# Side-chain replacements in a nanobody against antibiotic biosynthesis monooxygenase

The target is antibiotic biosynthesis monooxygenase from Nitrososphaeria.

Target sequence: MEKTNENSSFRVLATLEAKSESRQELMDFLVSLVIPARKEEGNISYDLYRSTQNPNEFLFDEVWRTKGDFDRHYDSLKSQNNRERVRGLLAKPLEINTYLRVTE

Starting nanobody (both chains are numbered sequentially): QVKLQESGGGLVQPGESLTLSCAVSVRNFWLFTLGWYRQAPGKQREMVASISPSGSTKYLDSVKGRFTVSRDNTKNTVKLQMNSLKPEDTAIYYCNADRGLWGPDYNYWGQGTQVTVSS

Folding the sequences together gives this model.
């Protein structure tokens, strides 16, 4: 029988890669997002990681109660008008993948 | 390949309705802000309506109450219901999909569909 858990919260993994010369500036900006995001309605967790294999790579691991809660978070980030500044710090496009938990 | 395909344009009389539809072949469609823009001869392109990932909408003042934008994330479509059409609504209508947040923009445009409201 299928063991998919439809009660799973909504998980988001967002990967960013800095240009080497901009690594610290990107990291400082990304860190600044953590506390505010954790205070948003529907946020279960919001964590930033730096890759052990590529020092320019960062990962947000986010868990939201619903997809709608993440959608509101995403809209809020877009409205903050940081696009131009952050675009200059990245080596490649932001990558976003989403998941539902299949285990308890 | 990213593809935005508009449909539903045409010639109508004042007071009639049209529904524009746009099929959007992009990865992660649900992350895009979707919009309808129009350009009349001799005028600059203007935003008519938009709908965000969370479902928040914005409208050009002159179309508020007459036009309704909606999205279907299962069919990857955005629609514009256009009621009480007026001659000044005559224009080429363009579908837009914009995911830009940080880094290079994912900002795509359709080819446009003509809407003509007879005078």
């Amino acid at each position: 029988m299928e063991k998919t858990n439809e009660n799973s919260s909504f998980r988001v993994l967002a990967t960013l890669e800095a240009k080497s010369e901009s690594r610290q500036e990107l990291m400082d900006f990304l860190v600044s997002l953590v506390i505010p995001a954790r205070k948003e309605e529907g946020n279960i967790s919001y964590d930033l990681y730096r890759s052990t294999q590529n020092p320019n790579e960062f990962l947000f691991d986010e868990v939201w109660r619903t997809k709608g809660d993440f959608d509101r978070h995403y809209d809020s980030l877009k409205s903050q008008n940081n696009r131009e500044r952050v675009r200059g710090l990245l080596a490649k496009p932001l990558e976003i993948n989403t998941y539902l938990r299949v285990t308890e | 390949q990213v593809k935005l395909q508009e449909s539903g344009g045409g010639l109508v009389q004042p007071g009639e309705s049209l529904t524009l539809s746009c099929a959007v072949s992009v990865r992660n469609f649900w992350l895009f802000t979707l919009g309808w823009y129009r350009q009349a001869p001799g005028k600059q392109r203007e935003m008519v309506a938009s709908i965000s990932p969370s479902g928040s909408t914005k409208y050009l003042d002159s179309v508020k109450g007459r036009f309704t934008v909606s999205r279907d994330n299962t069919k990857n479509t955005v629609k514009l219901q256009m009621n009480s059409l007026k001659p000044e609504d005559t224009a080429i209508y363009y579908c837009n999909a914009d995911r830009g947040l940080w880094g290079p923009d994912y900002n795509y445009w359709g080819q446009g569909t003509q809407v003509t409201v007879s005078s």

All structures and binding effects described here come from computational prediction, not from measurement.

## 1. P53E

The predicted effect of P53E, in CDR2, is neutral. The original proline packs against target D71, but the variant cannot be placed with confidence, so the glutamate's contacts are unknown. The starting design remains the baseline.

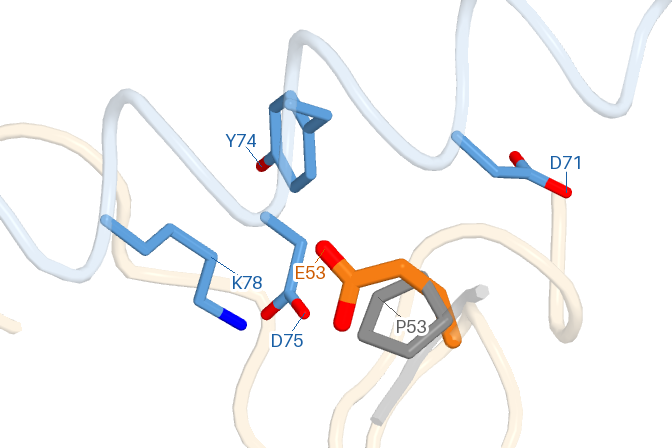
P53E beside target D71, Y74, D75 and K78, with the old side chain in gray, the new one in orange and target residues in blue. Here and below, any dashes link polar atoms that lie close in one sampled model; some don't hold up in repeat predictions, and the text doesn't count them.

## 2. L31R and D98S

Together, L31R in CDR1 and D98S in CDR3 have a negative predicted effect. In the baseline, L31 rests against target F70, Y74 and I96, and D98 forms a salt bridge with target R83. Putting a charge on that hydrophobic patch or removing the ion pair could be costly, but the variant's pose is too uncertain to tell. Neither replacement is kept.

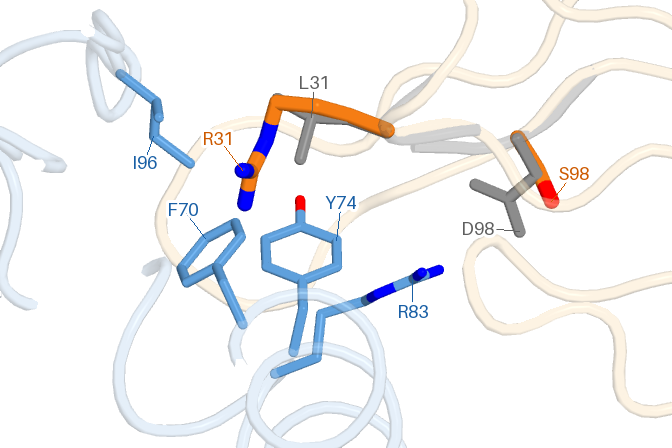
L31R and D98S, laid onto the earlier design's pose, with target F70, Y74, R83 and I96.

## 3. P53V

For P53V, the predicted effect is strongly positive. Valine preserves the packing on target D71, reaches Y74 as well, and hydrogen-bonds to D75 through its backbone. Proline has no backbone NH to donate, so freeing that group while keeping a compact nonpolar side chain plausibly explains the gain. Binder R99 loses a backbone hydrogen bond to target Y74. This variant becomes the baseline.

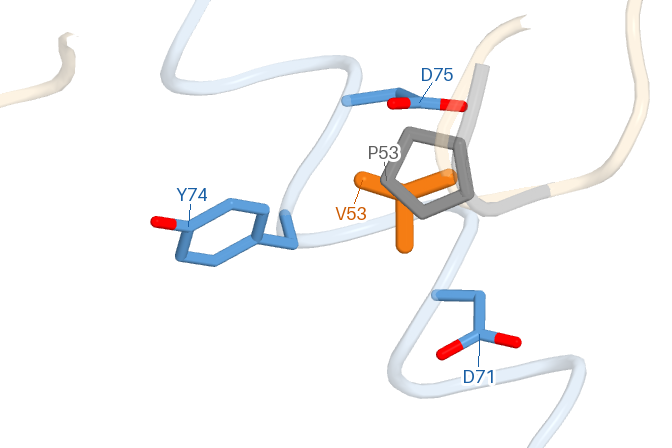
P53V with target D71, Y74 and D75.

## 4. W30D and G103D

Combining W30D in CDR1 with G103D in CDR3 gives a positive predicted effect. Tryptophan lay against target K67, F70 and T98, whereas D30 touches K67 and forms a salt bridge with it. G103 only grazed target R87, and D103 settles against target P93.

Elsewhere, binder R27 gains a hydrogen bond to target N97, L101 packs on target L94, and R99 recovers its bond to Y74. Charge pairing may outweigh the lost aromatic surface, though neither replacement is tested alone. Both join the baseline.

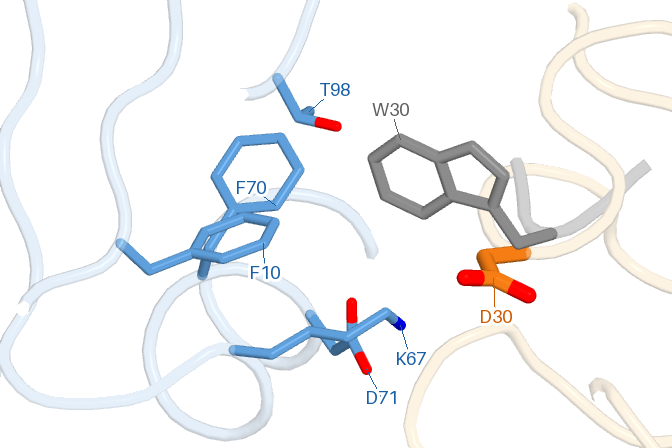
W30D with target F10, K67, F70, D71 and T98.

## 5. G100W

G100W, in CDR3, has a negative predicted effect. Tryptophan packs against target K78 and R83 but gives up glycine's backbone hydrogen bond to R83. Binder P104 picks up target P93, while L31 loses target F70 and R99 loses its bond to Y74. The bulky ring probably disturbs how the loop sits, and glycine stays.

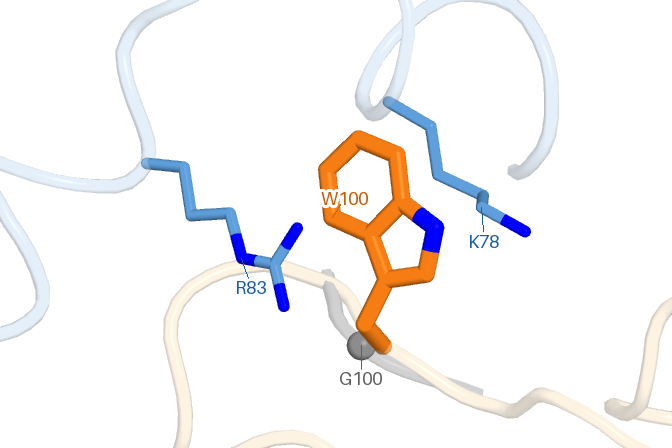
G100W with target K78 and R83.

## 6. S54N and D105E

The predicted effect is negative when S54N in CDR2 accompanies D105E in CDR3. Serine packs on target D71 and R72 and hydrogen-bonds to D75 through both backbone and hydroxyl. Asparagine touches D71 and D75 and keeps the backbone bond, but loses the side-chain bond and the R72 contact. Binder position 105 rests on target P93 either way, which makes position 54 the likelier cause. The baseline stands.

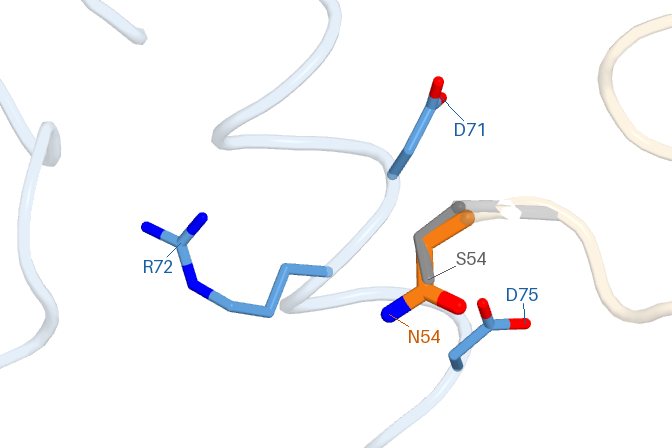
S54N with target D71, R72 and D75.

## 7. R27K

With R27K, in CDR1, the predicted effect is negligible. Arginine hydrogen-bonds to target N97, whereas lysine keeps the charge but only brushes that residue. The bond therefore seems to contribute little. The baseline retains arginine.

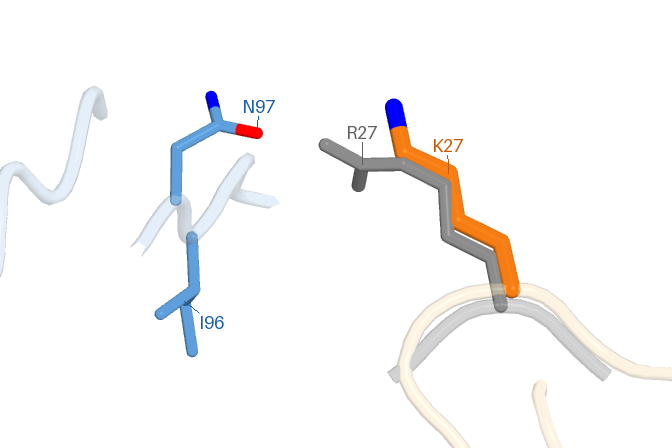
R27K with target I96 and N97.

## 8. T33D and P104D

T33D in CDR1, paired with P104D in CDR3, has a positive predicted effect. Threonine's hydrogen bond to target K78 becomes packing and a salt bridge, although D33 also lies near the like-charged target D75. Binder position 104 trades packing on target R87 for a salt bridge with R83. Binder W102 adds contact with target N82, and R99 loses its bond to Y74.

Each aspartate finds a basic partner, a plausible source of the gain, but their shares cannot be separated. The baseline takes both.

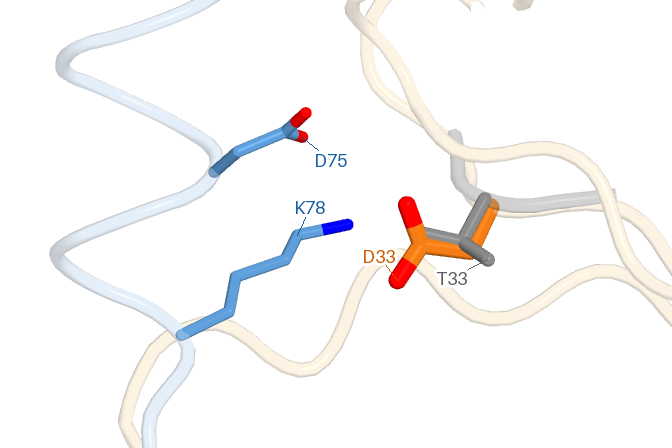
T33D with target D75 and K78.

## 9. V53I

The predicted effect of V53I is negative. Isoleucine still packs on target D71 and Y74, but the backbone bond to D75 disappears. Neighboring binder S54 loses its own backbone bond to D75 and its contact with R72, and L31 leaves target Y74. New backbone bonds from binder R99 to Y74 and D103 to R83 apparently do not compensate.

One extra carbon seems enough to shift CDR2 against the target helix. Valine stays.

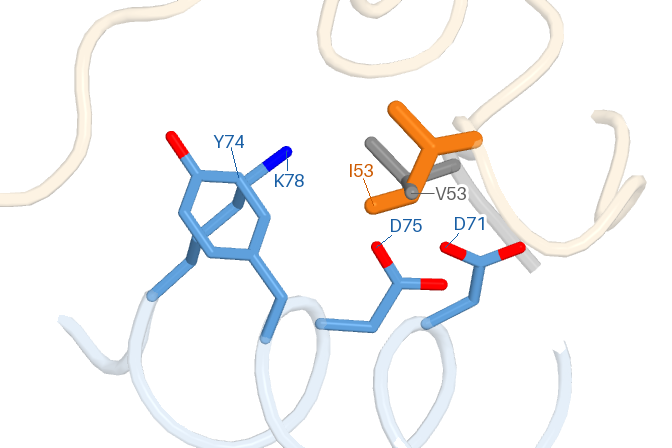
V53I with target D71, Y74, D75 and K78.

## 10. D33Y and R99A

Introducing D33Y with R99A, in CDR3, yields a negative predicted effect. Tyrosine packs on target Y74, D75 and K78 and hydrogen-bonds to D75, but forfeits the K78 salt bridge. Alanine makes a backbone bond to Y74 but cannot reproduce arginine's hydrogen bond to the target L94 backbone.

Binder D98 now pairs with K78, G100 bonds to it, and D104 touches target R87. Added contacts evidently need not improve a design, and either lost interaction could be responsible. The baseline is unchanged.

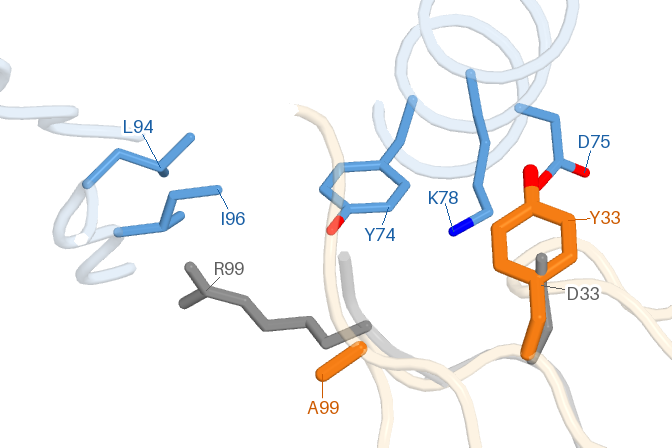
D33Y and R99A with target Y74, D75, K78, L94 and I96.

## 11. V53S and R99G

For V53S with R99G, the predicted effect is strongly negative. Serine hydrogen-bonds to target K78 instead of packing on D71 and Y74 and bonding to D75. Glycine loses the link to target L94 and scarcely reaches Y74. Binder S54 now leans on D75, but loses its backbone bond there and its R72 contact, while S52 also loses its D75 bond.

Weakening both loops at once may explain the size of the drop. Both replacements are dropped.

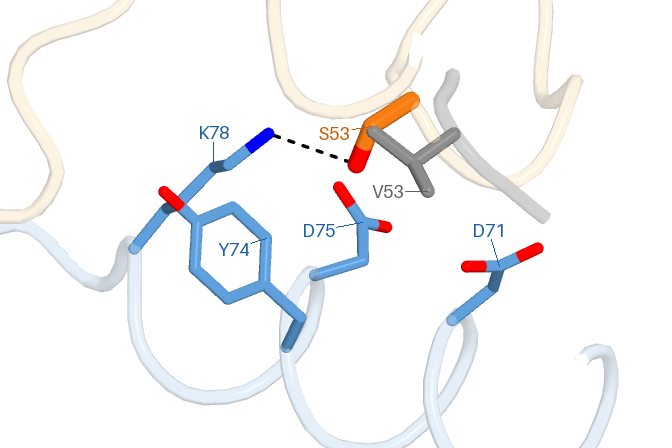
V53S with target D71, Y74, D75 and K78.

## 12. R27Y and D33N

R27Y and D33N together are neutral in predicted effect. Tyrosine takes over the hydrogen bond to target N97. Asparagine still packs on target K78, substituting a hydrogen bond for the salt bridge, and removes the like-charge pairing with D75. Backbone bonds also appear from binder R99, W102 and D103 to target Y74, R87 and R83, respectively.

Lost attraction and relieved repulsion may roughly cancel, suggesting that position 33 need not be charged. The baseline stays as it is.

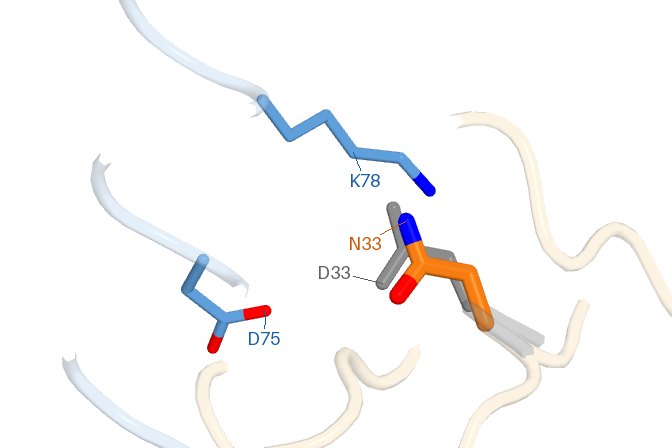
D33N with target D75 and K78.

## 13. D30F and S54D

A large negative predicted effect follows from D30F with S54D. Phenylalanine packs on target K67 and T98 but cannot form the K67 salt bridge. D54 touches target D71 and D75 and keeps the backbone bond to D75, yet loses the R72 contact and puts a carboxylate where serine's hydroxyl bonded to D75. Repulsion there probably compounds the lost ion pair. Neither replacement is carried forward.

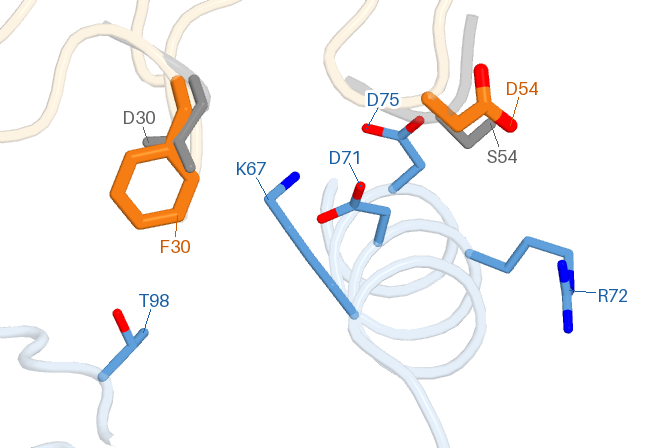
S54D and D30F with target K67, D71, R72, D75 and T98.

## 14. S54R and G100N

The predicted effect of S54R with G100N is strongly negative. Arginine packs on target D71, R72 and D75 without forming a salt bridge, and serine's hydrogen bonds to D75 vanish, along with those from binder S52 and V53. N100 preserves the backbone bond to target R83 and adds packing and a side-chain bond there.

The visible damage centers on CDR2, suggesting that fit matters more there than complementary charge, although G100N may contribute. The baseline holds.

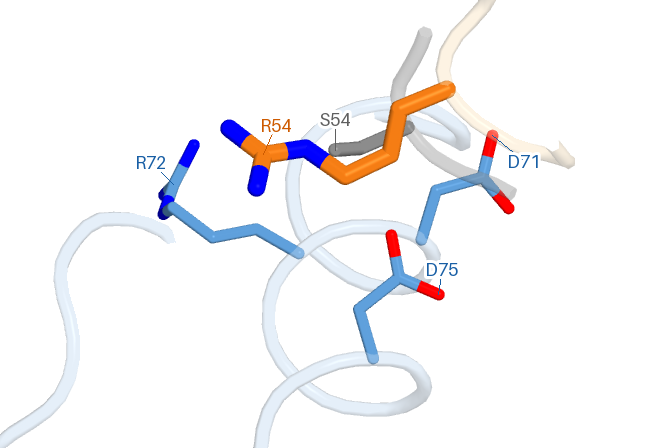
S54R with target D71, R72 and D75.

## 15. Y106H

Y106H, in CDR3, has essentially no predicted effect. Histidine lies against target P93 as tyrosine does, so either ring appears adequate. Binder R99 and D103 gain backbone bonds to target Y74 and R83, and D104 touches R87, with no apparent net benefit. Tyrosine is retained.

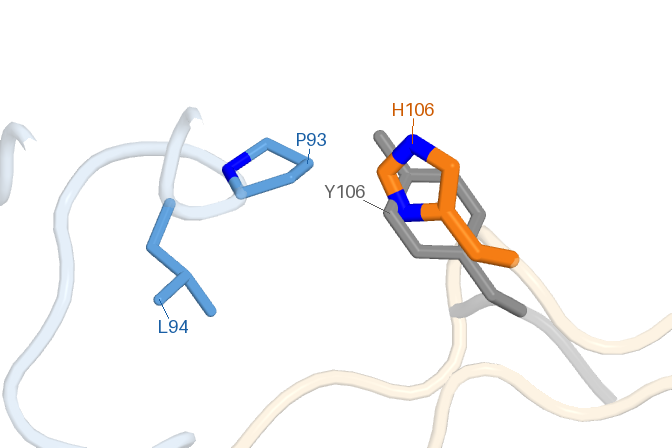
Y106H with target P93 and L94.

## 16. V53N and R99L

When V53N is combined with R99L, the predicted effect is large and negative. Asparagine touches target D75 and hydrogen-bonds to K78, abandoning valine's packing and backbone bond. Leucine packs on target Y74 and bonds to it through its backbone, but loses the link to L94. Binder S52 loses its D75 bond, and S54 leaves D71 and R72.

Binder R27 and Y106 gain bonds to the target I96 and L94 backbones, and D104 touches R87. As in variant 11, a polar residue at 53 without R99 seems to unsettle CDR2. Neither replacement is kept.

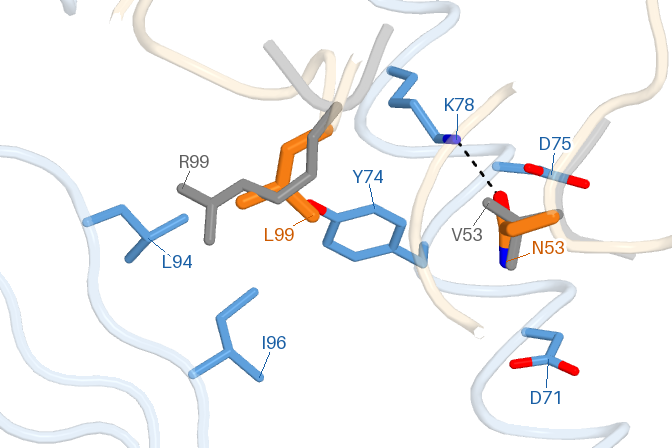
V53N and R99L with target D71, Y74, D75, K78, L94 and I96.

## The resulting design

Variant 8 is the best overall, carrying W30D, T33D, P53V, G103D and P104D. Its interface is modelled confidently, and its predicted binding is far better than that of the starting design.

Final sequence: QVKLQESGGGLVQPGESLTLSCAVSVRNFDLFDLGWYRQAPGKQREMVASISVSGSTKYLDSVKGRFTVSRDNTKNTVKLQMNSLKPEDTAIYYCNADRGLWDDDYNYWGQGTQVTVSS

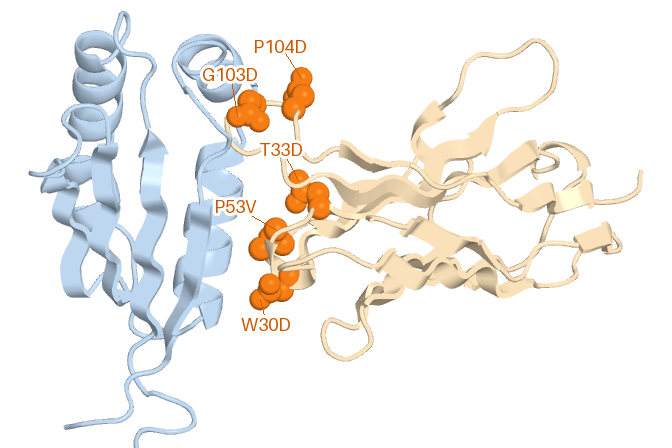
The final complex, with the target in pale blue, the binder in pale orange and side chains that differ from the start as orange spheres.

## What the predictions favor

The modelled interface has a hydrophobic center. Binder L31 covers target F70, Y74 and I96, L101 lies against Y74, L77, K78 and L94, and W102 nestles among residues including L16, F29, L33 and V86. Positions 101 and 102 are never varied, so their importance is inferred from contacts alone.

In CDR2, the predictions favor small residues around target D75: serine at 52 and 54 for hydrogen bonding, and valine at 53 for compact packing and a free backbone NH. Proline and isoleucine at 53 fare worse, as do the paired variants with serine or asparagine there and all those that enlarge position 54.

Around this center, aspartates at binder 30, 33 and 104 suit target K67, K78 and R83, although each arrives with another replacement and asparagine appears acceptable at 33. Positions 27 and 106 tolerate the alternatives tried. The predictions favor keeping R99 for its reach to the target L94 backbone, on evidence from paired replacements only, and avoiding bulk at G100 or any change that costs CDR2 its hydrogen bonds to D75.